The target is an HNH nuclease domain-containing protein from Yersinia.

Target sequence: MISTQKNREEKWLPVHGYEEFYAVSSSGLIRRIGKSNCLTQHADSDGYLYVTLCVKGKPTKKFVHRLVAYAFVFGAGESLQVNHIDGVKSNNAYSNLEWVTAKENIRHAFSTGLNRAGAHLTSGKKHMWFQGEVIATCIKSGKETVMQGAKDMRANGFTDSLVYRCVNGKLKHHKKHTFRRADADI

Starting minibinder sequence: MDKELKKLYSILKKRQKSEKPYTRRQEIEIENSASEVVNKVYDKYDEEVDTDKLEDIFAEIIEAIGYFEEKKYAIKKMIDFLENSFGIKN

This is the structural model for those sequences.
């Protein structure tokens, strides 16, 4: 397959604090160095995914979004939390993650109101928007394009890391579009 | 000349000379400074420079995390962009 292709969808870096033993991918996969299969991920009661890392016989549970964020996401801090920009706790692509204070994270969750369900999508329902959808708005024409996740963003000609930066207010424009979550309050 | 532009240029010229993979801290420094420049360009230079090209180079920098040769090449592209678009020199 295209394991060394120029496709940048999947990148691997050492797990912070476990650099000799585990690697974490840009999409949120975890594997032991030297093995090709990924660790099984489990959801906690709040919907956050975790893995168990084992070193010298000592197992330790680690949240996937924090492992990804330490390896890939600007702004890491020991007192900070990791937020899912689209509100979907199972979407641990690094471009969807940001470091925030606990206060900012609580305020973000409250303002979205519908981030509890995770990746529940109902194709063909009355609602125009599904959780985790991002809307691109062409600055010149006002035309809107609805996108779900990083792969869909790339299929529409956008760079997902820049889209999520726009959603988060860190970047003003990308490819002459603005971006917002579909489920954001008016 | 804006301090953000000079700061990024200085950081990139230093990193262009590296023969070793960048540490994550060094990558974050590059990415953070580049982000400040991109927003400064939107605020002040939007009609004076090729913002599409700037965005493409910025995306290359961001997406090359942990990939030394790709990051180094993207850094060179950004250096060239700054020199050609703003006349920044060593």
């Amino acid at each position: 397959m295209i394991s060394t292709q120029k496709n940048r969808e999947e990148k691997w870096l050492p797990v912070h604090g476990y650099e000799e033993f585990y690697a974490v991918s840009s999409s949120g996969l975890i594997r032991r160095i030297g093995k090709s299969n990924c660790l099984t991920q489990h959801a906690d009661s709040d919907g956050y995914l975790y893995v168990t890392l084992c070193v010298k016989g000592k197992p330790t549970k680690k949240f996937v979004h924090r492992l990804v964020a330490y390896a890939f996401v600007f702004g890491a801090g020991e007192s900070l939390q990791v937020n899912h920009i689209d509100g979907v706790k199972s979407n641990n692509a690094y471009s969807n993650l940001e470091w925030v204070t606990a206060k900012e994270n609580i305020r973000h969750a409250f303002s979205t109101g519908l981030n509890r369900a995770g990746a529940h999508l109902t194709s063909g329902k009355k609602h125009m928007w599904f959780q985790g959808e991002v809307i691109a708005t062409c600055i010149k024409s006002g035309k809107e394009t609805v996108m779900q996740g990083a792969k869909d963003m790339r299929a529409n000609g956008f760079t997902d890391s820049l889209v999520y930066r726009c959603v988060n207010g860190k970047l003003k424009h990308h490819k002459k579009h603005t971006f917002r979550r579909a489920d954001a309050d008016i | 000349m804006d301090k953000e532009l000079k700061k990024l240029y200085s950081i990139l010229k230093k990193r262009q000379k590296s023969e070793k993979p960048y540490t994550r801290r060094q990558e974050i420094e590059i990415e953070n400074s580049a982000s400040e420049v991109v927003n400064k360009v939107y605020d002040k230079y939007d009609e004076e420079v090729d913002t599409d090209k700037l965005e493409d180079i910025f995306a290359e920098i961001i997406e090359a995390i942990g990939y030394f040769e790709e990051k180094k090449y993207a850094i060179k592209k950004m250096i060239d962009f700054l020199e050609n678009s703003f006349g920044i020199k060593n």

Every structure here, and every gain or loss in binding, is a computed prediction that no measurement has confirmed.

What happens when E55K reverses a charge on the binder's third helix? E55 hydrogen bonds to the target's H174 and the backbone of K175. The substitution is predicted to destabilize the complex, so the starting design remains the reference, the best so far. The variant has no reliable placement, probably because lysine cannot accept hydrogen bonds as glutamate does.

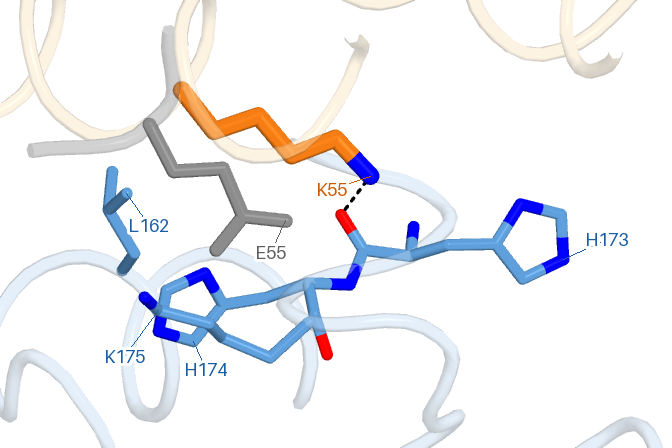
E55K near target H174 and K175, with the old side chain gray, the new one orange and target residues blue. Dashes in these pictures mark polar contacts in a single prediction; the discussion ignores those that don't recur across predictions.

Does E31D, on the second helix, matter when E31 has no lasting contact with the target? It is predicted to be advantageous, and the variant becomes the reference. D31 makes no lasting contact either, so there is no direct explanation. Elsewhere, binder E63 and I65 pick up target S161 and F74 respectively, while binder R24 leaves target F72.

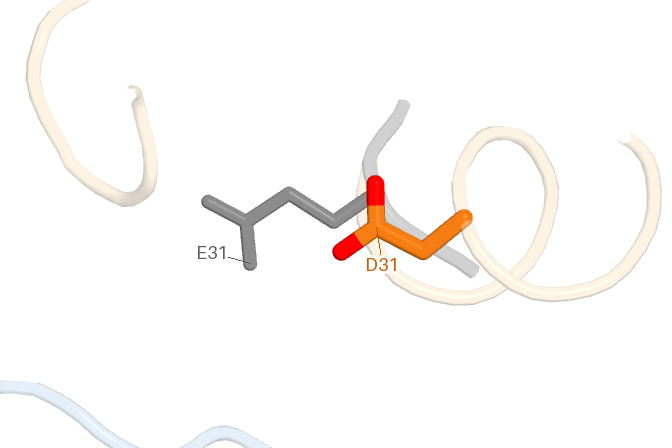
E31D, with no target residue near enough to draw.

How do S35K and E55Q fare together? S35 hydrogen bonds to the backbone of target K170, while E55 holds target H174 and K175. The pair is predicted to be severely damaging, and no dependable arrangement emerges. Glutamine can still hydrogen bond, so the missing negative charge may matter, though a new lysine beside target K170 could also be responsible.

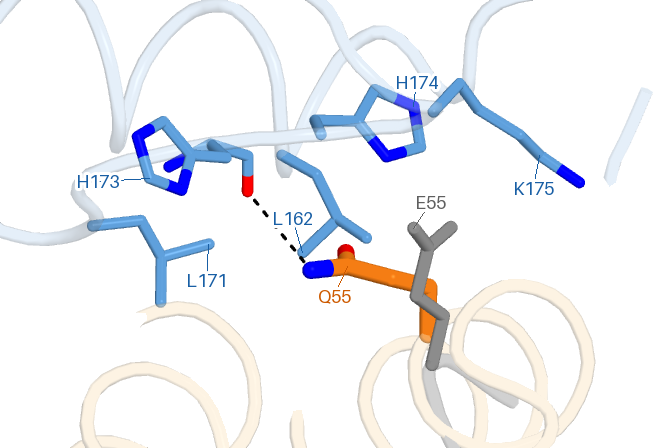
E55Q beside target H173, H174 and K175.

What about R24I, where the arginine only grazes target F74 and A76? By the model, this variant is far less likely to bind, and its position becomes uncertain. Such faint contacts do not explain so large an effect.

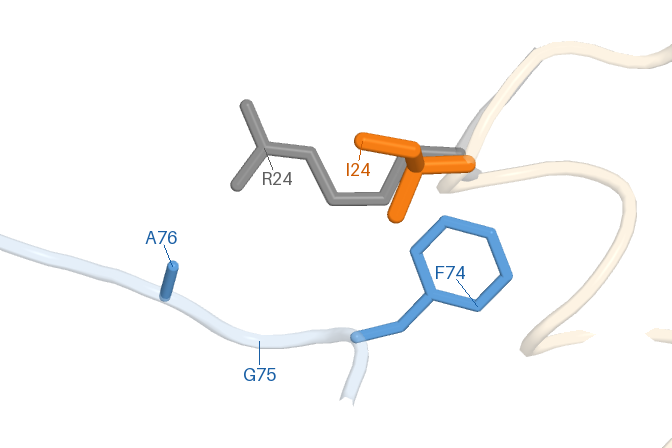
R24I laid onto the reference pose, near target F74, G75 and A76.

What comes of combining Y42W, I65R and Y67Q? Y42 rests against target H173 and bonds to its backbone. In the binder's loop, I65 sits against target F72 and F74, and Y67 meets target K11, L13 and the W12 backbone. The trio is predicted to destabilize the complex greatly, leaving no clear docking position. Putting a charge against two phenylalanines is a plausible cause, but this round cannot separate the three.

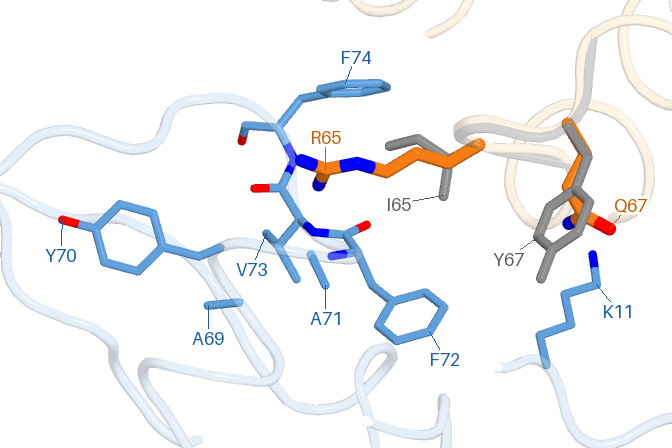
I65R and Y67Q laid onto the reference pose, near target K11, F72 and F74.

And if Y42W comes with E63R? Y42 leans on target H173, while E63 hydrogen bonds to target S161 and, through its own backbone, K11, close to the like-charged D160. The combination is predicted to be damaging. W42 touches target H173 and I139, but R63 has no steady partner, and the binder shifts, losing contacts with target F72 and F74. Glutamate's interactions may be worth more than relief from repulsion.

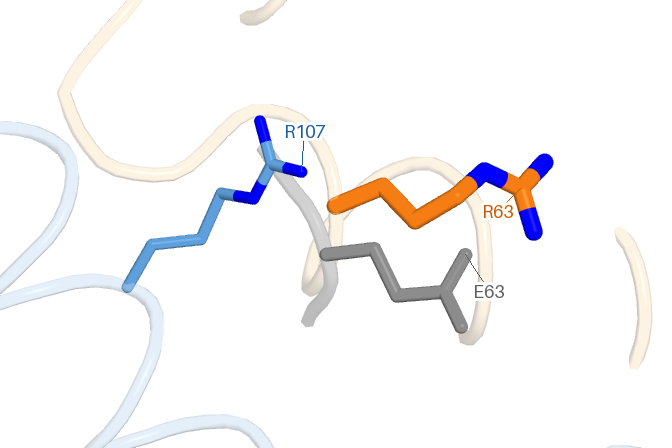
E63R near target R107, with the old binder laid onto the new pose.

Where do R24L and S35Q lead? R24 skims target F74 and A76, and S35 bonds to the target's K170 backbone. The model makes this variant much less likely to bind. Q35 reaches target R165 and K170, but L24 only brushes target Q81, and the displaced binder loses its I28 and I65 packing on the target's F72/F74 patch. That lost hydrophobic contact probably outweighs the gains.

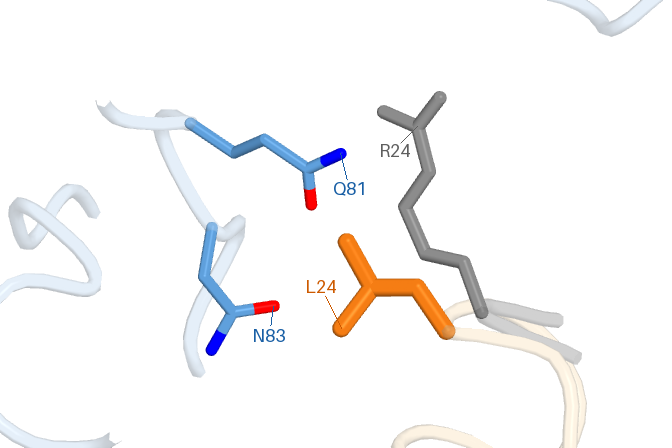
R24L near target Q81 and N83, with the old binder laid onto the new pose.

What do F58W and Y67Q do? F58, on the third helix, lies against target L162, R165 and L171, and Y67 contacts target K11, W12 and L13. Together they are predicted to stabilize the complex, and both enter the reference. W58 keeps the same neighbors, perhaps covering them better with its larger ring, while Q67 retains only target K11. Salt bridges also form from binder D31 to target R165 and from binder D52 to target K176, although some other contacts lapse. Neither substitution can be credited alone.

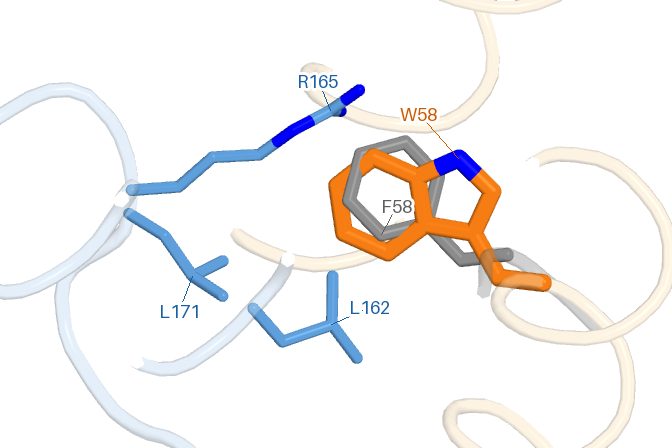
F58W among target L162, R165 and L171.

How does the second helix respond to R24N, I28M and V38L? R24 now bonds to the backbone of target A71, I28 touches target F74, and V38 touches target L171. The set is predicted to be advantageous, and all three carry forward. N24 and M28 both meet target F74, M28 extends to target G75, and L38 stays on target L171. Binder D31, N32 and S35 also gain contacts with target K170. The helix seems to fit more closely as a whole.

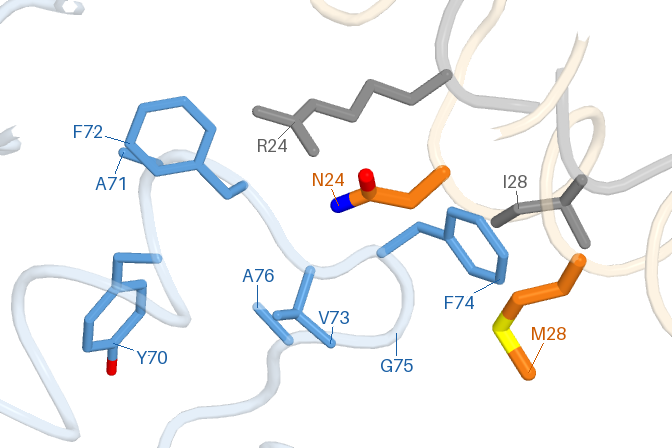
R24N and I28M near target A71, F74 and G75.

What is the effect of E27K, D31N and N39F? E27 and D31 rest on target F74, D31 forms salt bridges with target R165 and K170, and N39 bonds to the target backbone at K170 and K172. The predicted damage is large, and the binder cannot be placed with confidence. Asparagine cannot keep the salt bridges, nor a phenyl ring the hydrogen bonds, so either loss could contribute, as could the added lysine.

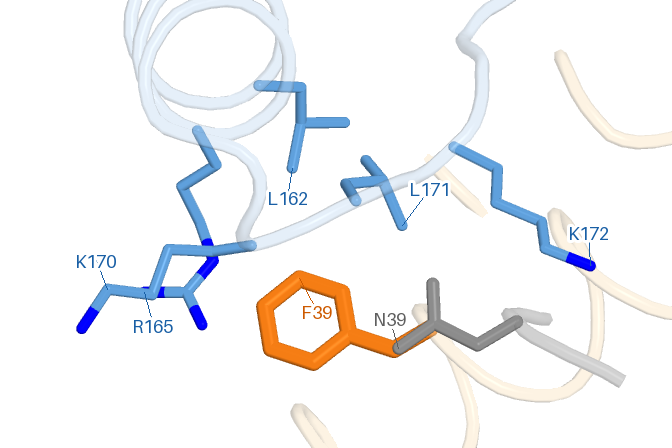
N39F beside target K170, L171 and K172.

What if E27L and E55W make two acidic positions hydrophobic? E27 touches target F74, and E55 lies against target L162 while bonding to H174 and the K175 backbone. This is predicted to destabilize the complex sharply. No convincing bound structure results, plausibly because bulky tryptophan cannot reproduce the hydrogen bonds of E55.

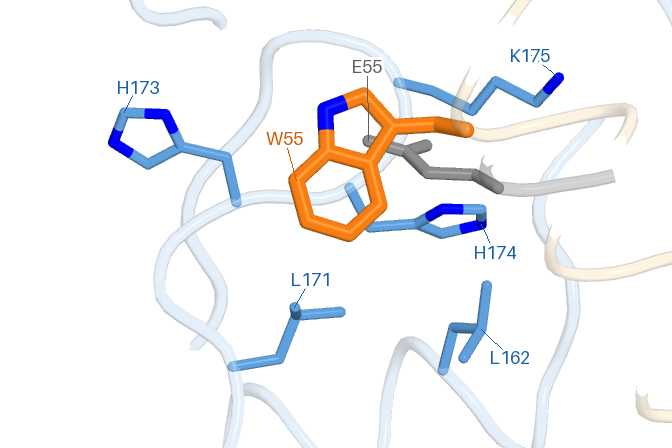
E55W laid onto the reference pose, near target L162, H174 and K175.

How about D43E with E55A? D43 forms a salt bridge with target K172, and E55 engages target L162, H174 and K175. By the model, binding is far less likely, with no settled placement. D43E preserves its charge, whereas alanine removes the carboxylate, making E55A the likelier cause, consistent with the other substitutions at 55.

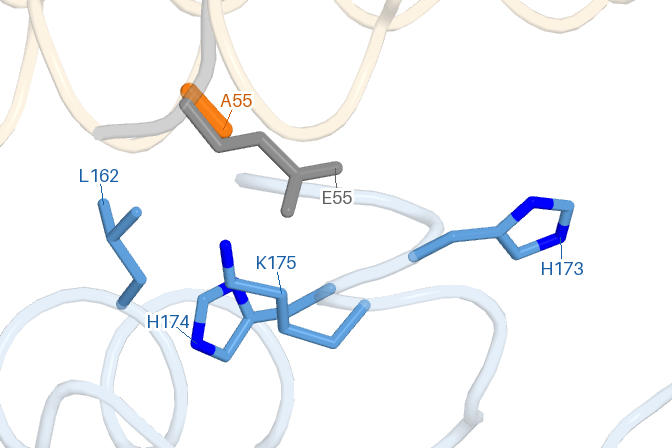
E55A laid onto the reference pose, near target L162, H174 and K175.

What follows from N24Q and I62K? N24 contacts target F74, and I62, on the third helix, sits against target S161 and R165. The pair is predicted to be damaging. Q24 adds a bond to the target's G75 backbone, but K62, now on target L162, brings positive charge close to target R165, and binder D31 loses its salt bridges. Repulsion may be unsettling that charged network.

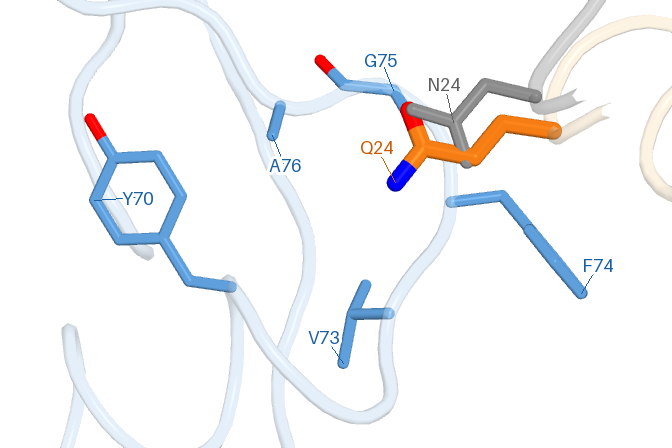
N24Q near target F74 and G75.

How do M28L and D52W play out? M28 covers target F74 and G75, while D52 touches target K175 and pairs with the charge of K176. They are predicted to destabilize the complex strongly. The binder moves, L28 has no lasting contact, and W52 keeps target K175 without the salt bridge. Both methionine's reach and aspartate's charge may be missed.

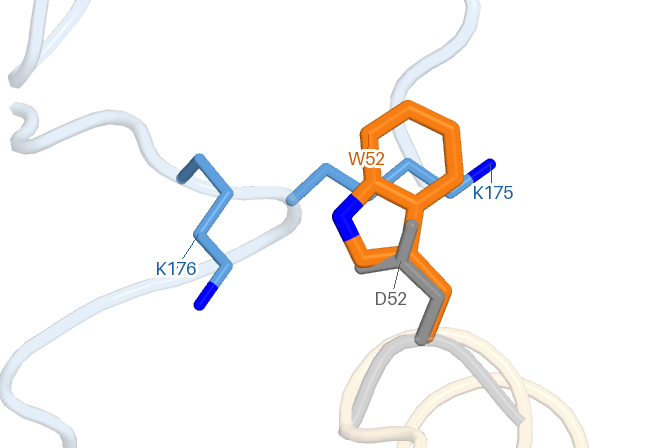
D52W near target K175 and K176, with the old binder laid onto the new pose.

What do two glutamines, L38Q and E63Q, bring? L38 rests on target L171. E63 now forms salt bridges with target R8 and R154, though D160 remains close. The variant is much less likely to bind, by the model, and its placement is unresolved. Making a hydrophobic contact polar and neutralizing a partner of two arginines could each be costly.

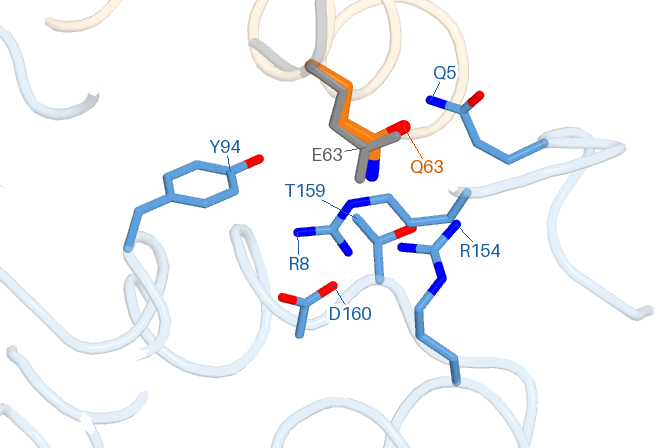
E63Q laid onto the reference pose, near target R8, R154 and D160.

Do E27I and Y42E change the picture? E27 touches target F74, and Y42 spans target L171, K172 and H173. The substitutions are predicted to be highly damaging. The binder shifts, I27 lacks a steady partner, and E42 contacts only target H173. Although E42 hydrogen bonds there, it probably cannot replace the broad face of an aromatic ring.

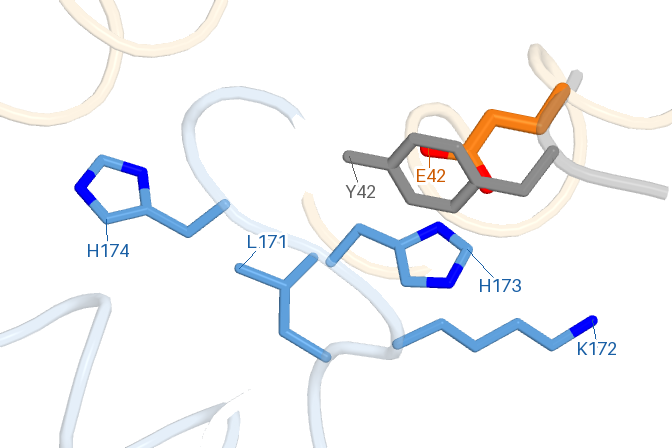
Y42E beside target L171, K172 and H173.

What if the tyrosine moves along the helix, through S35Y and Y42L? S35 touches target K170, and Y42 lies along target L171 to H173. This is predicted to destabilize the complex. Y35 bonds to target R165 and meets K170 and L171, but L42 falls out of contact and binder D31 loses its bridge to target R165. The new ring apparently does not repay those losses.

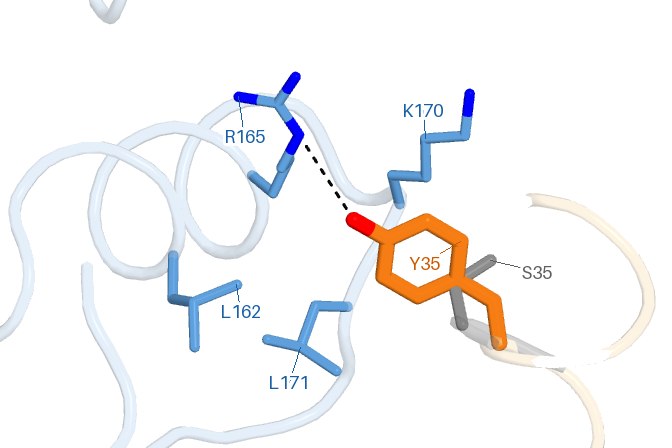
S35Y near target R165, K170 and L171.

What do E60A, I62L and I65V add up to? E60 has no regular target partner, I62 contacts target S161 and R165, and I65 nestles against target F72 and Y94. The model finds binding far less likely. In a shifted pose, A60 remains unengaged, L62 keeps only target R165, and V65 loses the aromatic patch. Valine may be too short, although its effect is not isolated.

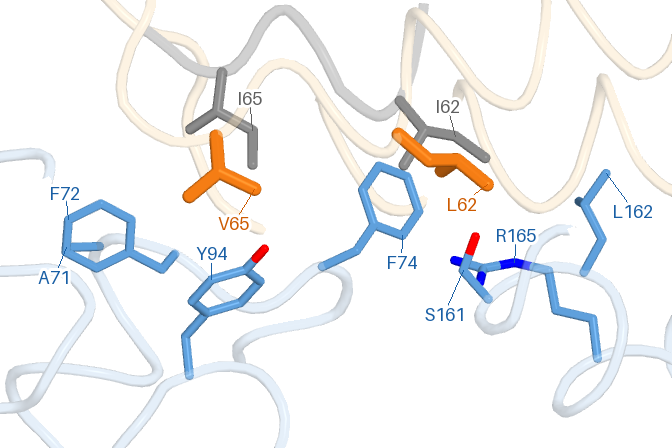
I65V and I62L near target F72, Y94, S161 and R165.

The best design overall is the reference from round nine, carrying R24N, I28M, E31D, V38L, F58W and Y67Q. By the model, it is far more likely to bind than the starting design, and its interface is confidently predicted.

Final sequence: MDKELKKLYSILKKRQKSEKPYTNRQEMEIDNSASEVLNKVYDKYDEEVDTDKLEDIWAEIIEAIGQFEEKKYAIKKMIDFLENSFGIKN

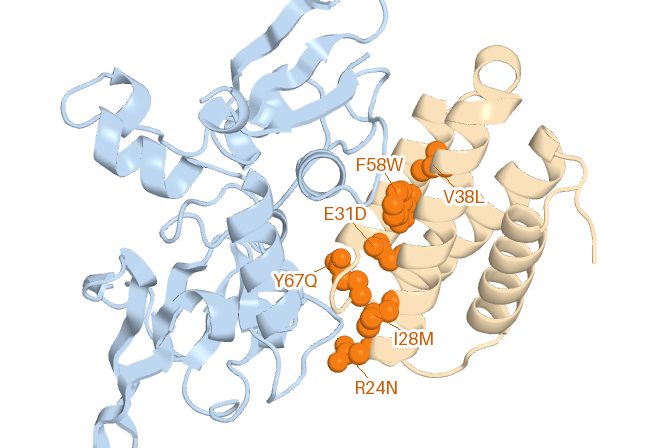
The final complex, with the target pale blue, the binder pale orange and side chains that differ from the start as orange spheres.

So what does this target want? The predictions favor acidic binder residues facing its lysines and arginines: D31 for target R165 and K170, D43 for K172, D52 for K176, D56 for K175, and E63 for R8 and R154. They also favor glutamate at binder position 55, bonded to target H174 and the K175 backbone, and asparagine at 39 for the target backbone at K170 and K172.

Among these polar contacts, the favored packing puts binder L38, Y42 and W58 around target L171, with binder I62 against target S161 and R165. The target's aromatic patch appears to suit hydrophobic side chains with enough reach: binder M28 on target F74, supported by binder N24 and E27, and binder I65 on target F72 and Y94.

The predictions disfavor replacing binder E55, placing positive charge at 62, 63 or 65, putting isoleucine or leucine at 24, and giving up the tyrosine at 42. Most of these preferences come from combined substitutions, so the firmest are those tested alone: aspartate over glutamate at 31, no lysine at 55 and no isoleucine at 24.